# Questions at the Interface: Designing a Minibinder for an NTF2-Family Protein

The target is a nuclear transport factor 2 (NTF2) family protein from Actinomycetes, possibly one domain of a longer chain. Proteins of this family share a compact fold in which a curved sheet and helices surround a pocket.

Target sequence: MEIASQEVIRVASDWIMAGHARNGPLLASLSEELDPLSVFTFASASNSNLTLQELLGHLTDVIPCPVTESKPSGFQEGDLAWVVDNPNVDIPAAGKTSIRITVVLHRSGGEWRVVHGHLSEGVDHAEANLA

The binder is a minibinder of 67 residues, built mainly from two helices.

Starting design: SETQEVINMLSAAYDKVKGEIEAAEKELAKAGGEDKKRVEAKLRRLKRKAQKIKTLLIIYLFGKPPN

The two are predicted to dock like this:
């Protein structure tokens, strides 16, 4: 188990930034595509995971959300890695919002690509206690 | 898109509640006695509504819309 390499961190960061900038072509190039069996999943606050194609379609439907204070860090073991980040995103009306992101990467053919992303909002403990 | 239209509607709703929160905060600063408890309850309700709208915004911006 080692600290994630600069390359792993760069791929993870570029993937995160592409998603929030709604840059579908870049996000796709950094994501692992195995046809016909997709291994990619994206999880968020919704009740079902997205495939890569569903995520790419979603990016065409919504505006960008600028990211600030991104400080990704992670670990790797062989051809697997994971990276965590706690950036802020600027969402319409509500503004600066803290989110937590985990990205899982796999190396194949000498290239690191994302196989899984998970995005969760951070909520204040008092606000999370909803009746 | 339909998704973006919902995001726009939720954003407008959030802005309205934010204005109501700001008004309630000003009212709280002037409140005394019995009125203070009433305004505090109103402020808690408004903040909870704002959080619910924010959660929906996040769902639509980053995930699969609810059915």
């Amino acid at each position: 188990m080692e600290i994630a390499s600069q390359e792993v961190i760069r791929v993870a960061s570029d993937w995160i930034m592409a998603g929030h900038a709604r840059n579908g072509p870049l996000l796709a190039s950094l994501s692992e595509e195995l046809d016909p069996l997709s291994v990619f999943t994206f999880a968020s606050a919704s009740n079902s995971n997205l495939t890569l194609q569903e995520l790419l379609g979603h990016l065409t439907d919504v505006i960008p959300c600028p990211v600030t204070e991104s400080k990704p860090s992670g670990f790797q073991e062989g051809d697997l890695a994971w990276v965590v980040d706690n950036p802020n995103v600027d969402i319409p009306a509500a503004g600066k919002t803290s989110i937590r992101i985990t990205v899982v990467l796999h190396r194949s053919g000498g290239e690191w690509r994302v196989v899984h992303g998970h995005l969760s909002e951070g909520v204040d403990h008092a606000e999370a206690n909803l009746a | 898109s339909e998704t973006q239209e919902v995001i726009n509607m939720l954003s407008a709703a959030y802005d309205k509640v934010k204005g109501e929160i700001e008004a309630a905060e000003k009212e709280l600063a002037k409140a005394g006695g019995e009125d203070k408890k009433r305004v505090e309850a109103k402020l808690r309700r408004l903040k909870r509504k704002a959080q619910k709208i924010k959660t929906l915004l996040i769902i639509y911006l980053f995930g699969k819309p609810p059915n």

The site mixes two characters. Target residues V62, I63, C65, V89, I91, P92, A93, A94 and L119 offer greasy surface. Around them sit polar and charged groups: H20, R22, S44, S46, H58, D61, T97 and E121. Helix 1 of the binder runs past V62, I63 and the A93–A94 stretch. Helix 2 reaches from L130 and E121 to H20 and H58, and its last turns carry L61 and F62 into the greasy part.

Every structure here is computed, and every verdict on binding comes from a model's score of the predicted interface, not from an experiment. Each trial is compared with the incumbent, the best design so far, and the starting design is the first to hold that place.

## R to Q at position 48

Q: Is the variant with R to Q at position 48, in helix 2, a stronger binder?

A: No, it is predicted to bind about as well, and the incumbent stays. R48 rests against the target's L130, and Q48 does the same. The mutation removes a positive charge, but L130 is a greasy residue with no charge to answer it, which may be why little changes.

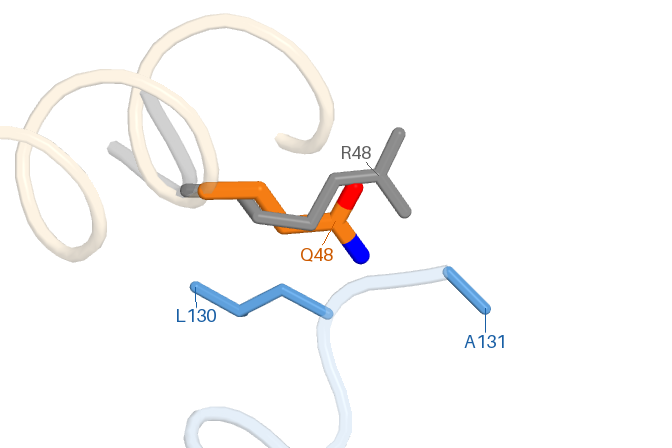
R to Q at position 48 near target residues L130 and A131, with the old side chain gray, the new one orange and the target blue. Only one of the repeated predictions is pictured each time, with dashes for its possible hydrogen bonds; the description keeps to bonds found in a majority of the models.

## T to G at position 3 with L to Y at position 61

Q: Characterise the effect of T to G at position 3 and L to Y at position 61 on binding to the target.

A: Unfavourable: predicted binding suffers badly, and the incumbent stays. In helix 1, T3 touches V62. In helix 2, L61 packs against C65, I91 and P92, while its backbone hydrogen-bonds to R22 and H58. The variant has no reliable modelled pose, so its own contacts can't be read. Tyrosine is larger and more polar than leucine, which may not suit that greasy spot, but the pair can't be separated.

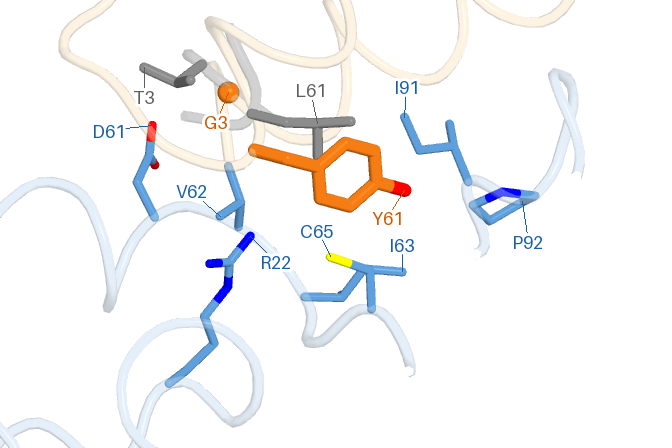
L to Y at position 61 and T to G at position 3, with target residues R22, D61, V62, I63, C65, I91 and P92.

## Y to H at position 14 with R to Y at position 48

Q: Is the pairing of Y to H at position 14 and R to Y at position 48 an upgrade?

A: No, a downgrade by prediction, and the incumbent stays. Y14, in helix 1, lies against the target's A93 and A94; R48 touches L130. Where the new side chains settle is uncertain. Histidine has a smaller, more polar ring than tyrosine and may cover the alanines less well, though R48 changes at the same time and could share the blame.

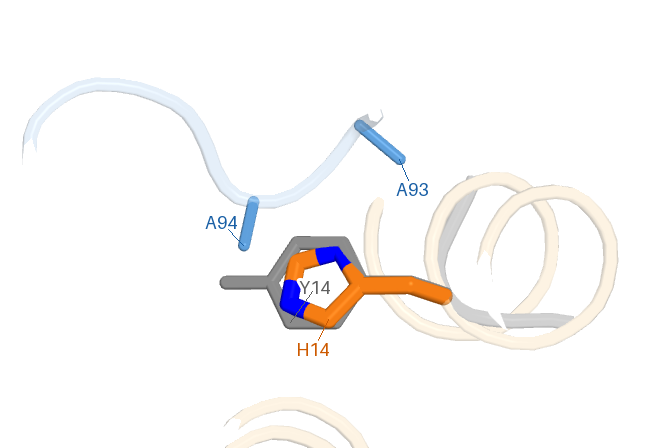
Y to H at position 14 beside target residues A93 and A94.

## S to H at position 1 with S to W at position 11

Q: How do S to H at position 1 and S to W at position 11 look for binding?

A: Poor; predicted binding deteriorates sharply, and the incumbent stays. S1, in the loop before helix 1, has a side chain that hydrogen-bonds to the backbone of D61. S11, in helix 1, makes only light contact with P92 and A93. The model can't place the variant with confidence. Both replacements are much bulkier than serine, so crowding is a plausible cause, but neither mutation is tested alone here.

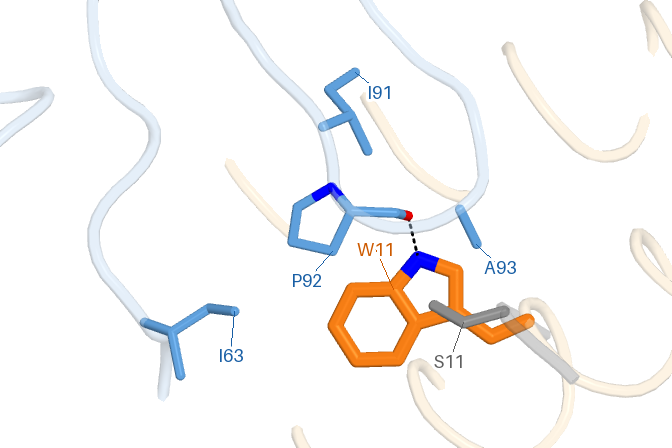
S to W at position 11 near target residues I63, I91, P92 and A93.

## K to W at position 54

Q: Is binding to the target worse or better with K to W at position 54, in helix 2?

A: Worse, and by a wide margin in the prediction; the incumbent stays. K54 does two jobs: it packs along I91, A94 and T97, and it hydrogen-bonds to T97. Tryptophan trades a slim, charged chain for a broad ring system, and its bulk may not fit here. That is an inference, since no dependable pose shows where W54 goes.

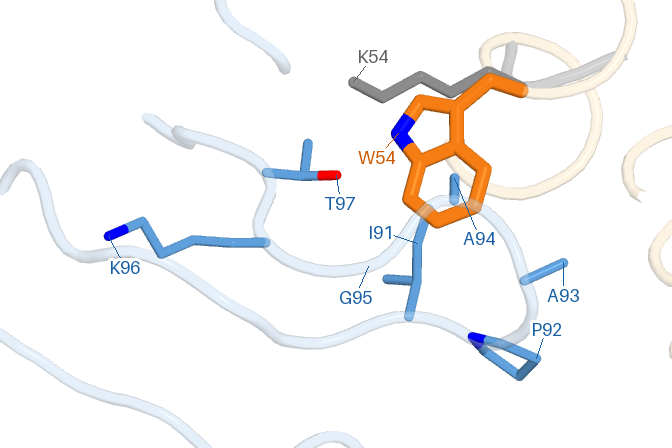
K to W at position 54, laid onto the earlier design's pose, with target residues I91 to T97.

## K to L at position 54 with I to L at position 59

Q: Any binding penalty from K to L at position 54 and I to L at position 59, both in helix 2?

A: None, and no bonus either, by prediction; the incumbent stays. L54 still touches T97 but gives up the hydrogen bond there and the packing on I91 and A94. L59 keeps A45 and adds S46, while F62 loses its contact with V89. On contacts alone a loss might be expected, so they don't fully explain the level result.

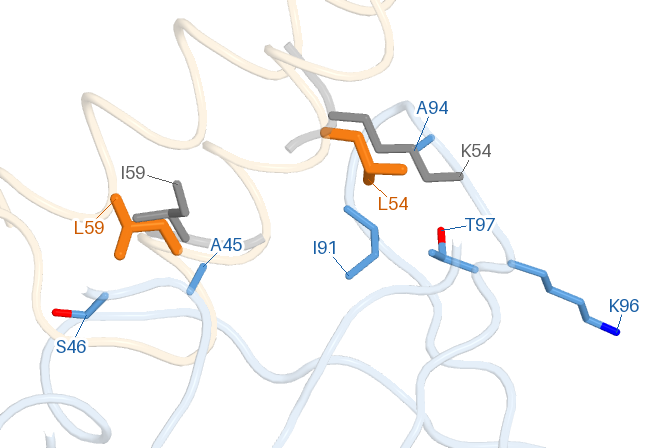
K to L at position 54 and I to L at position 59, with target residues A45, S46, I91, A94, K96 and T97.

## E to K at position 2 with I to D at position 59

Q: Is the variant with E to K at position 2 and I to D at position 59 a stronger binder?

A: Yes, stronger by prediction, and it becomes the incumbent. I59 packs on A45; D59 instead hydrogen-bonds to S46, at both its backbone and its side chain. Position 2, in helix 1, has no lasting contact before or after. Elsewhere, Q51 gains a hydrogen bond to E121 and the backbone of G63 one to H58, while K64 leaves L50. A polar acid plausibly suits a serine better than isoleucine does, but the two mutations are never separated.

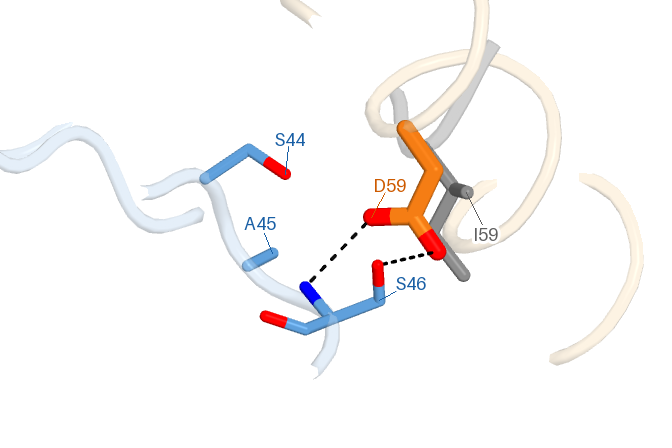
I to D at position 59 beside target residues S44, A45 and S46.

## Q to P at position 4

Q: Characterise the effect of Q to P at position 4, in helix 1, on binding to the target.

A: Neutral: predicted binding is essentially unaltered, and the incumbent stays. The side chain of Q4 hydrogen-bonds to the backbone of I63 and packs on that residue. P4 can't replace that bond and rests on D61 instead. Nearby, S1 swaps its bond to the backbone of D61 for one to the side chain and T3 lets go of V62, while K54 picks up I91. These gains and losses may roughly cancel.

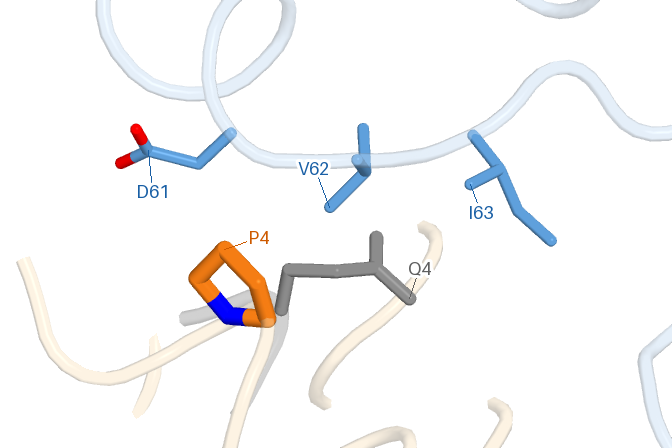
Q to P at position 4 with target residues D61, V62 and I63.

## S to T at position 11 with Y to D at position 60

Q: Is the pairing of S to T at position 11 and Y to D at position 60 an upgrade?

A: No, a predicted downgrade, and the incumbent stays. T11 packs more firmly on P92 and A93 than S11 does. At position 60, in helix 2, the hydrogen bond to H58 comes from the backbone, so it survives the change to aspartate. R44, G63 and P65 gain contacts with L130, S44 and S48, while L61 loses P92. The contacts don't account for the drop; swapping a large aromatic for a charged acid is one suspect, but not an isolated one.

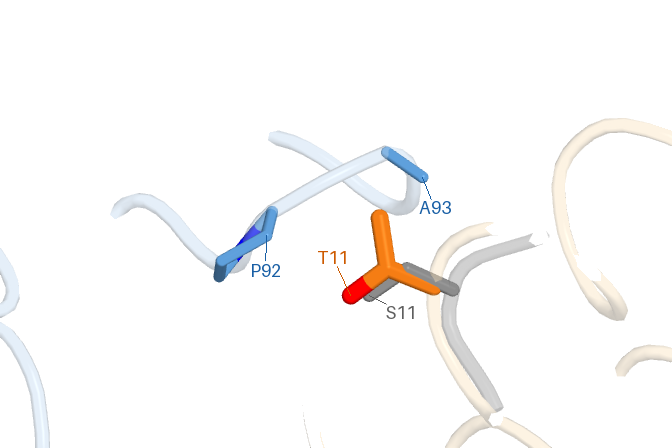
S to T at position 11 against target residues P92 and A93.

## Y to K at position 14

Q: How does Y to K at position 14 look for binding?

A: Poor; predicted binding deteriorates greatly, and the incumbent stays. This time position 14 changes alone, so the loss belongs to it. Y14 covers A93 and A94 with an aromatic ring. Lysine has no ring and brings a charge to two small, greasy residues, a likely mismatch, though K14's own position is not modelled reliably.

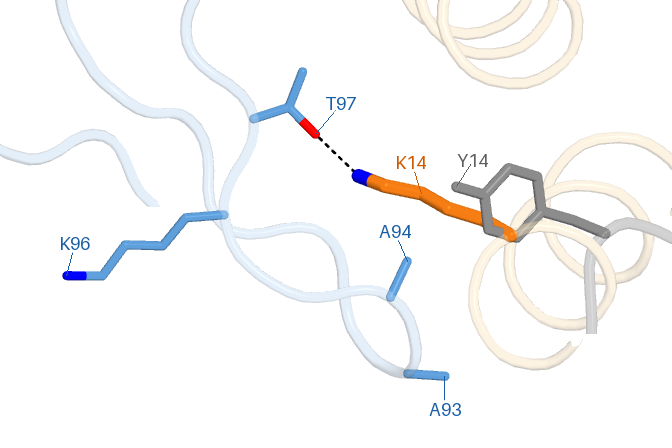
Y to K at position 14 near target residues A93, A94, K96 and T97.

## K to N at position 47

Q: Is binding to the target worse or better with K to N at position 47, in helix 2?

A: Neither; it is predicted to be about unchanged, and the incumbent stays. Neither K47 nor N47 holds a steady contact with the target. A residue that takes little part in the interface can probably lose its charge and length at little cost.

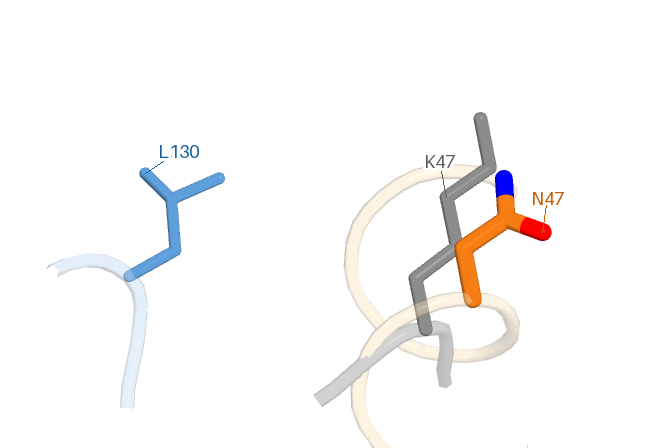
K to N at position 47, with target residue L130.

## L to V at position 57

Q: Any binding penalty from L to V at position 57, in helix 2?

A: Yes, a predicted penalty, and the incumbent stays. L57 packs on I91. V57 is also greasy but smaller, and it only grazes I91 and P92. K54 gains contact with I91, yet that doesn't rescue the score. The likely reason is size: valine fills less of the space beside I91.

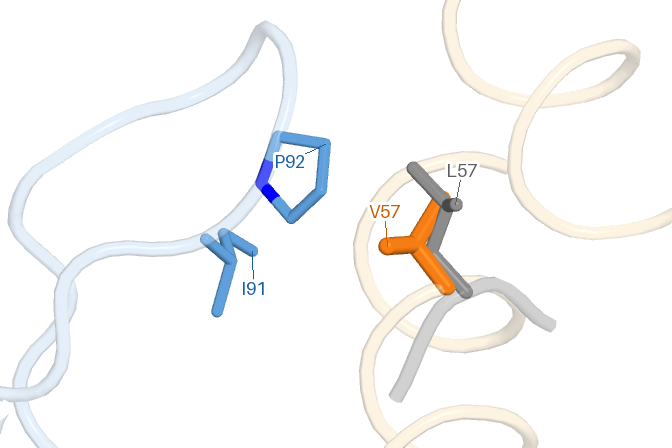
L to V at position 57 beside target residues I91 and P92.

## F to Y at position 62

Q: Is the variant with F to Y at position 62, near the end of helix 2, a stronger binder?

A: Yes, stronger by prediction, and it becomes the incumbent. F62 packs on H20, C65, V89, I91 and L119. Y62 keeps H20 and L119, adds F42, and gives up the other three. In return it gains a hydrogen bond to H20. Tyrosine keeps the aromatic ring and adds a polar group, which plausibly suits a spot where a histidine sits among greasy neighbours.

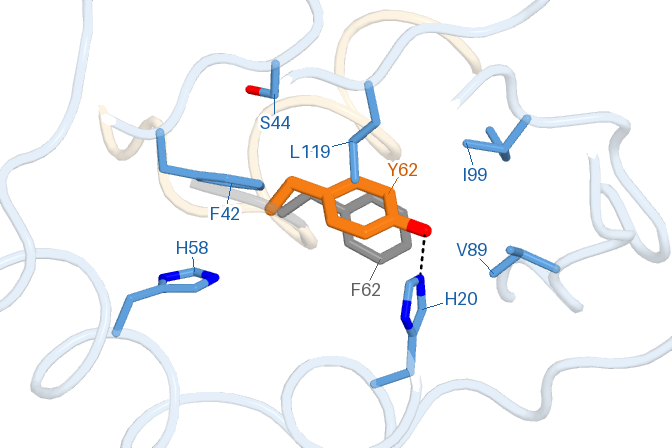
F to Y at position 62 among target residues H20, F42, S44, H58, V89, I99 and L119.

## Y to R at position 14 with K to P at position 64

Q: Characterise the effect of Y to R at position 14 and K to P at position 64 on binding to the target.

A: Unfavourable: predicted binding suffers heavily, and the incumbent stays. Y14 sits on A93 and A94, while K64, in the loop after helix 2, has no steady contact in the incumbent. The variant's pose is too uncertain to read. Arginine, like lysine, puts a charge where an aromatic ring covers alanines, so it is the likelier culprit, but proline's share is unknown.

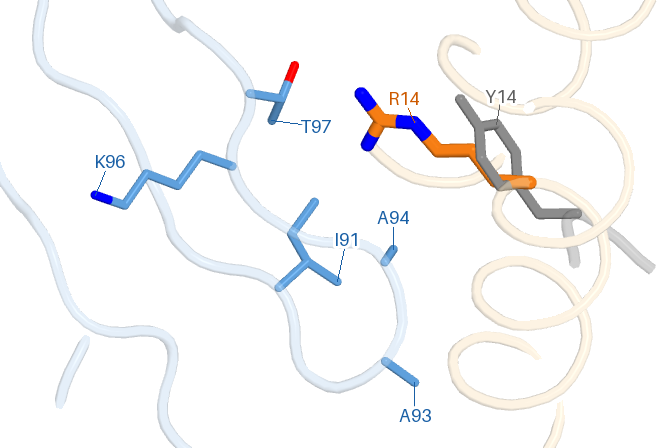
Y to R at position 14 with target residues I91, A93, A94, K96 and T97.

## L to E at position 57 with Y to F at position 60

Q: Is the pairing of L to E at position 57 and Y to F at position 60 an upgrade?

A: No, a downgrade in the prediction, and the incumbent stays. E57 still packs on I91, but it sets a charge against a greasy residue, which is probably unfavourable. F60 only brushes H58 and V62, without the backbone hydrogen bond to H58 that Y60 has. K18 also loses its bond to the backbone of A93. Which mutation costs more can't be told.

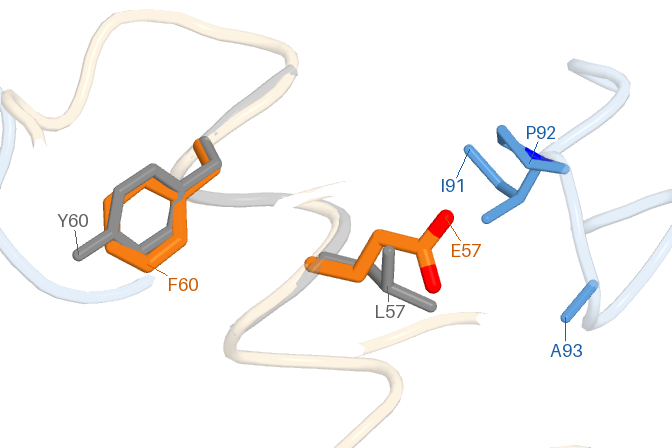
L to E at position 57 and Y to F at position 60, with target residues I91, P92 and A93.

## Y to I at position 14 with Y to H at position 60

Q: How do Y to I at position 14 and Y to H at position 60 look for binding?

A: Poor; predicted binding deteriorates severely, and the incumbent stays. Yet I14 still packs on A93 and A94, and the backbone of residue 60 still bonds to H58. S11 even gains a hydrogen bond to the backbone of P92, while L61 loses its packing there. The contacts don't explain so large a fall. Both positions lose a tyrosine, and the lost aromatic surface at position 14 may matter.

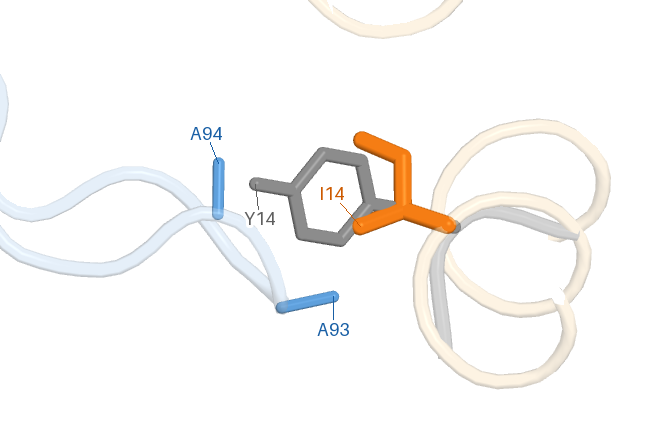
Y to I at position 14 against target residues A93 and A94.

## S to V at position 11

Q: Is binding to the target worse or better with S to V at position 11?

A: Better, by prediction, and the variant becomes the incumbent. S11 makes only glancing contact with P92 and A93; V11 packs on both. D59 also gains packing on S46. Valine is greasier than serine and still modest in size, a sensible match for a proline and an alanine.

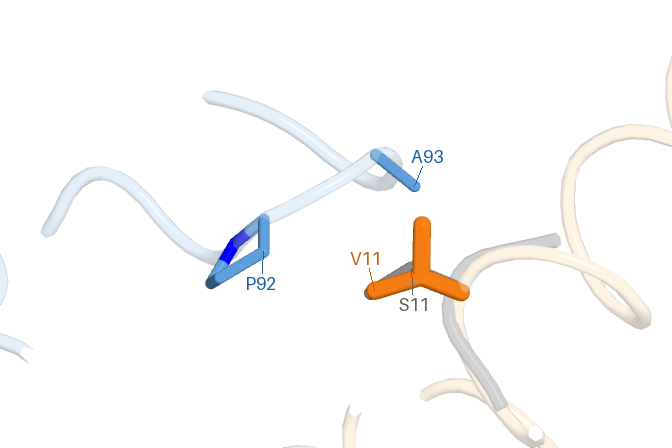
S to V at position 11 beside target residues P92 and A93.

## L to I at position 61

Q: Any binding penalty from L to I at position 61?

A: Yes, a predicted penalty, and the incumbent stays. I61 keeps everything L61 has: backbone hydrogen bonds to R22 and H58, and packing on C65, I91 and P92. D59 and Y62 even gain contacts, with N47 and S44. The listed contacts don't explain the loss. Leucine and isoleucine are equal in size and differ in shape, so fit is a possible but unproven reason.

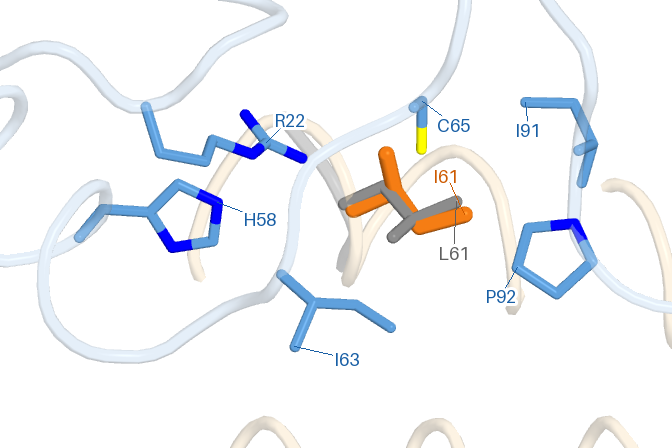
L to I at position 61 among target residues R22, H58, I63, C65, I91 and P92.

## The best design

The overall best is the variant with V at position 11. It also carries K2, D59 and Y62, and is predicted to bind far better than the starting design.

Final design: SKTQEVINMLVAAYDKVKGEIEAAEKELAKAGGEDKKRVEAKLRRLKRKAQKIKTLLIDYLYGKPPN

Its modelled interface is confident. Besides the contacts already described, K54 now forms a salt bridge with the target's E121.

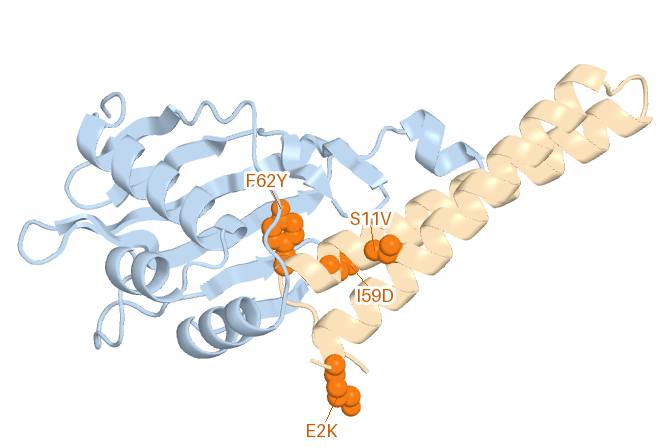
The whole final complex, with the target pale blue, the binder pale orange and the side chains that differ from the start shown as orange spheres.

## What this target wants from a binder

The predictions favor a tyrosine at position 14, over A93 and A94. Histidine, lysine, arginine and isoleucine all do worse there, although only lysine is tried alone. Beside it, position 11 favors a small greasy side chain against P92 and A93. Valine helps on its own, while threonine and tryptophan appear only in losing pairs.

In helix 2, positions 57 and 61 favor leucine, facing I91 and its neighbours. At 57, shortening to valine costs binding, and so does a pair containing glutamate. At 61, even isoleucine is worse. Position 62 favors an aromatic ring that can also hydrogen-bond to H20, as tyrosine does. Position 60 is best left as tyrosine for now: every trial that changes it loses, but always with a partner mutation.

Position 59 appears to favor a side chain that can hydrogen-bond to S46, as aspartate does, though that gain arrives together with lysine at position 2. Position 54 favors a slim chain. Lysine reaches both T97 and E121, leucine is tolerated alongside a change at 59, and tryptophan is strongly disfavored.

Positions 4, 47 and 48 look more forgiving, since the single mutations tried there change little. The things to avoid are charge over the alanines, bulk at position 54, and the assumption that keeping the same contacts keeps the same predicted affinity.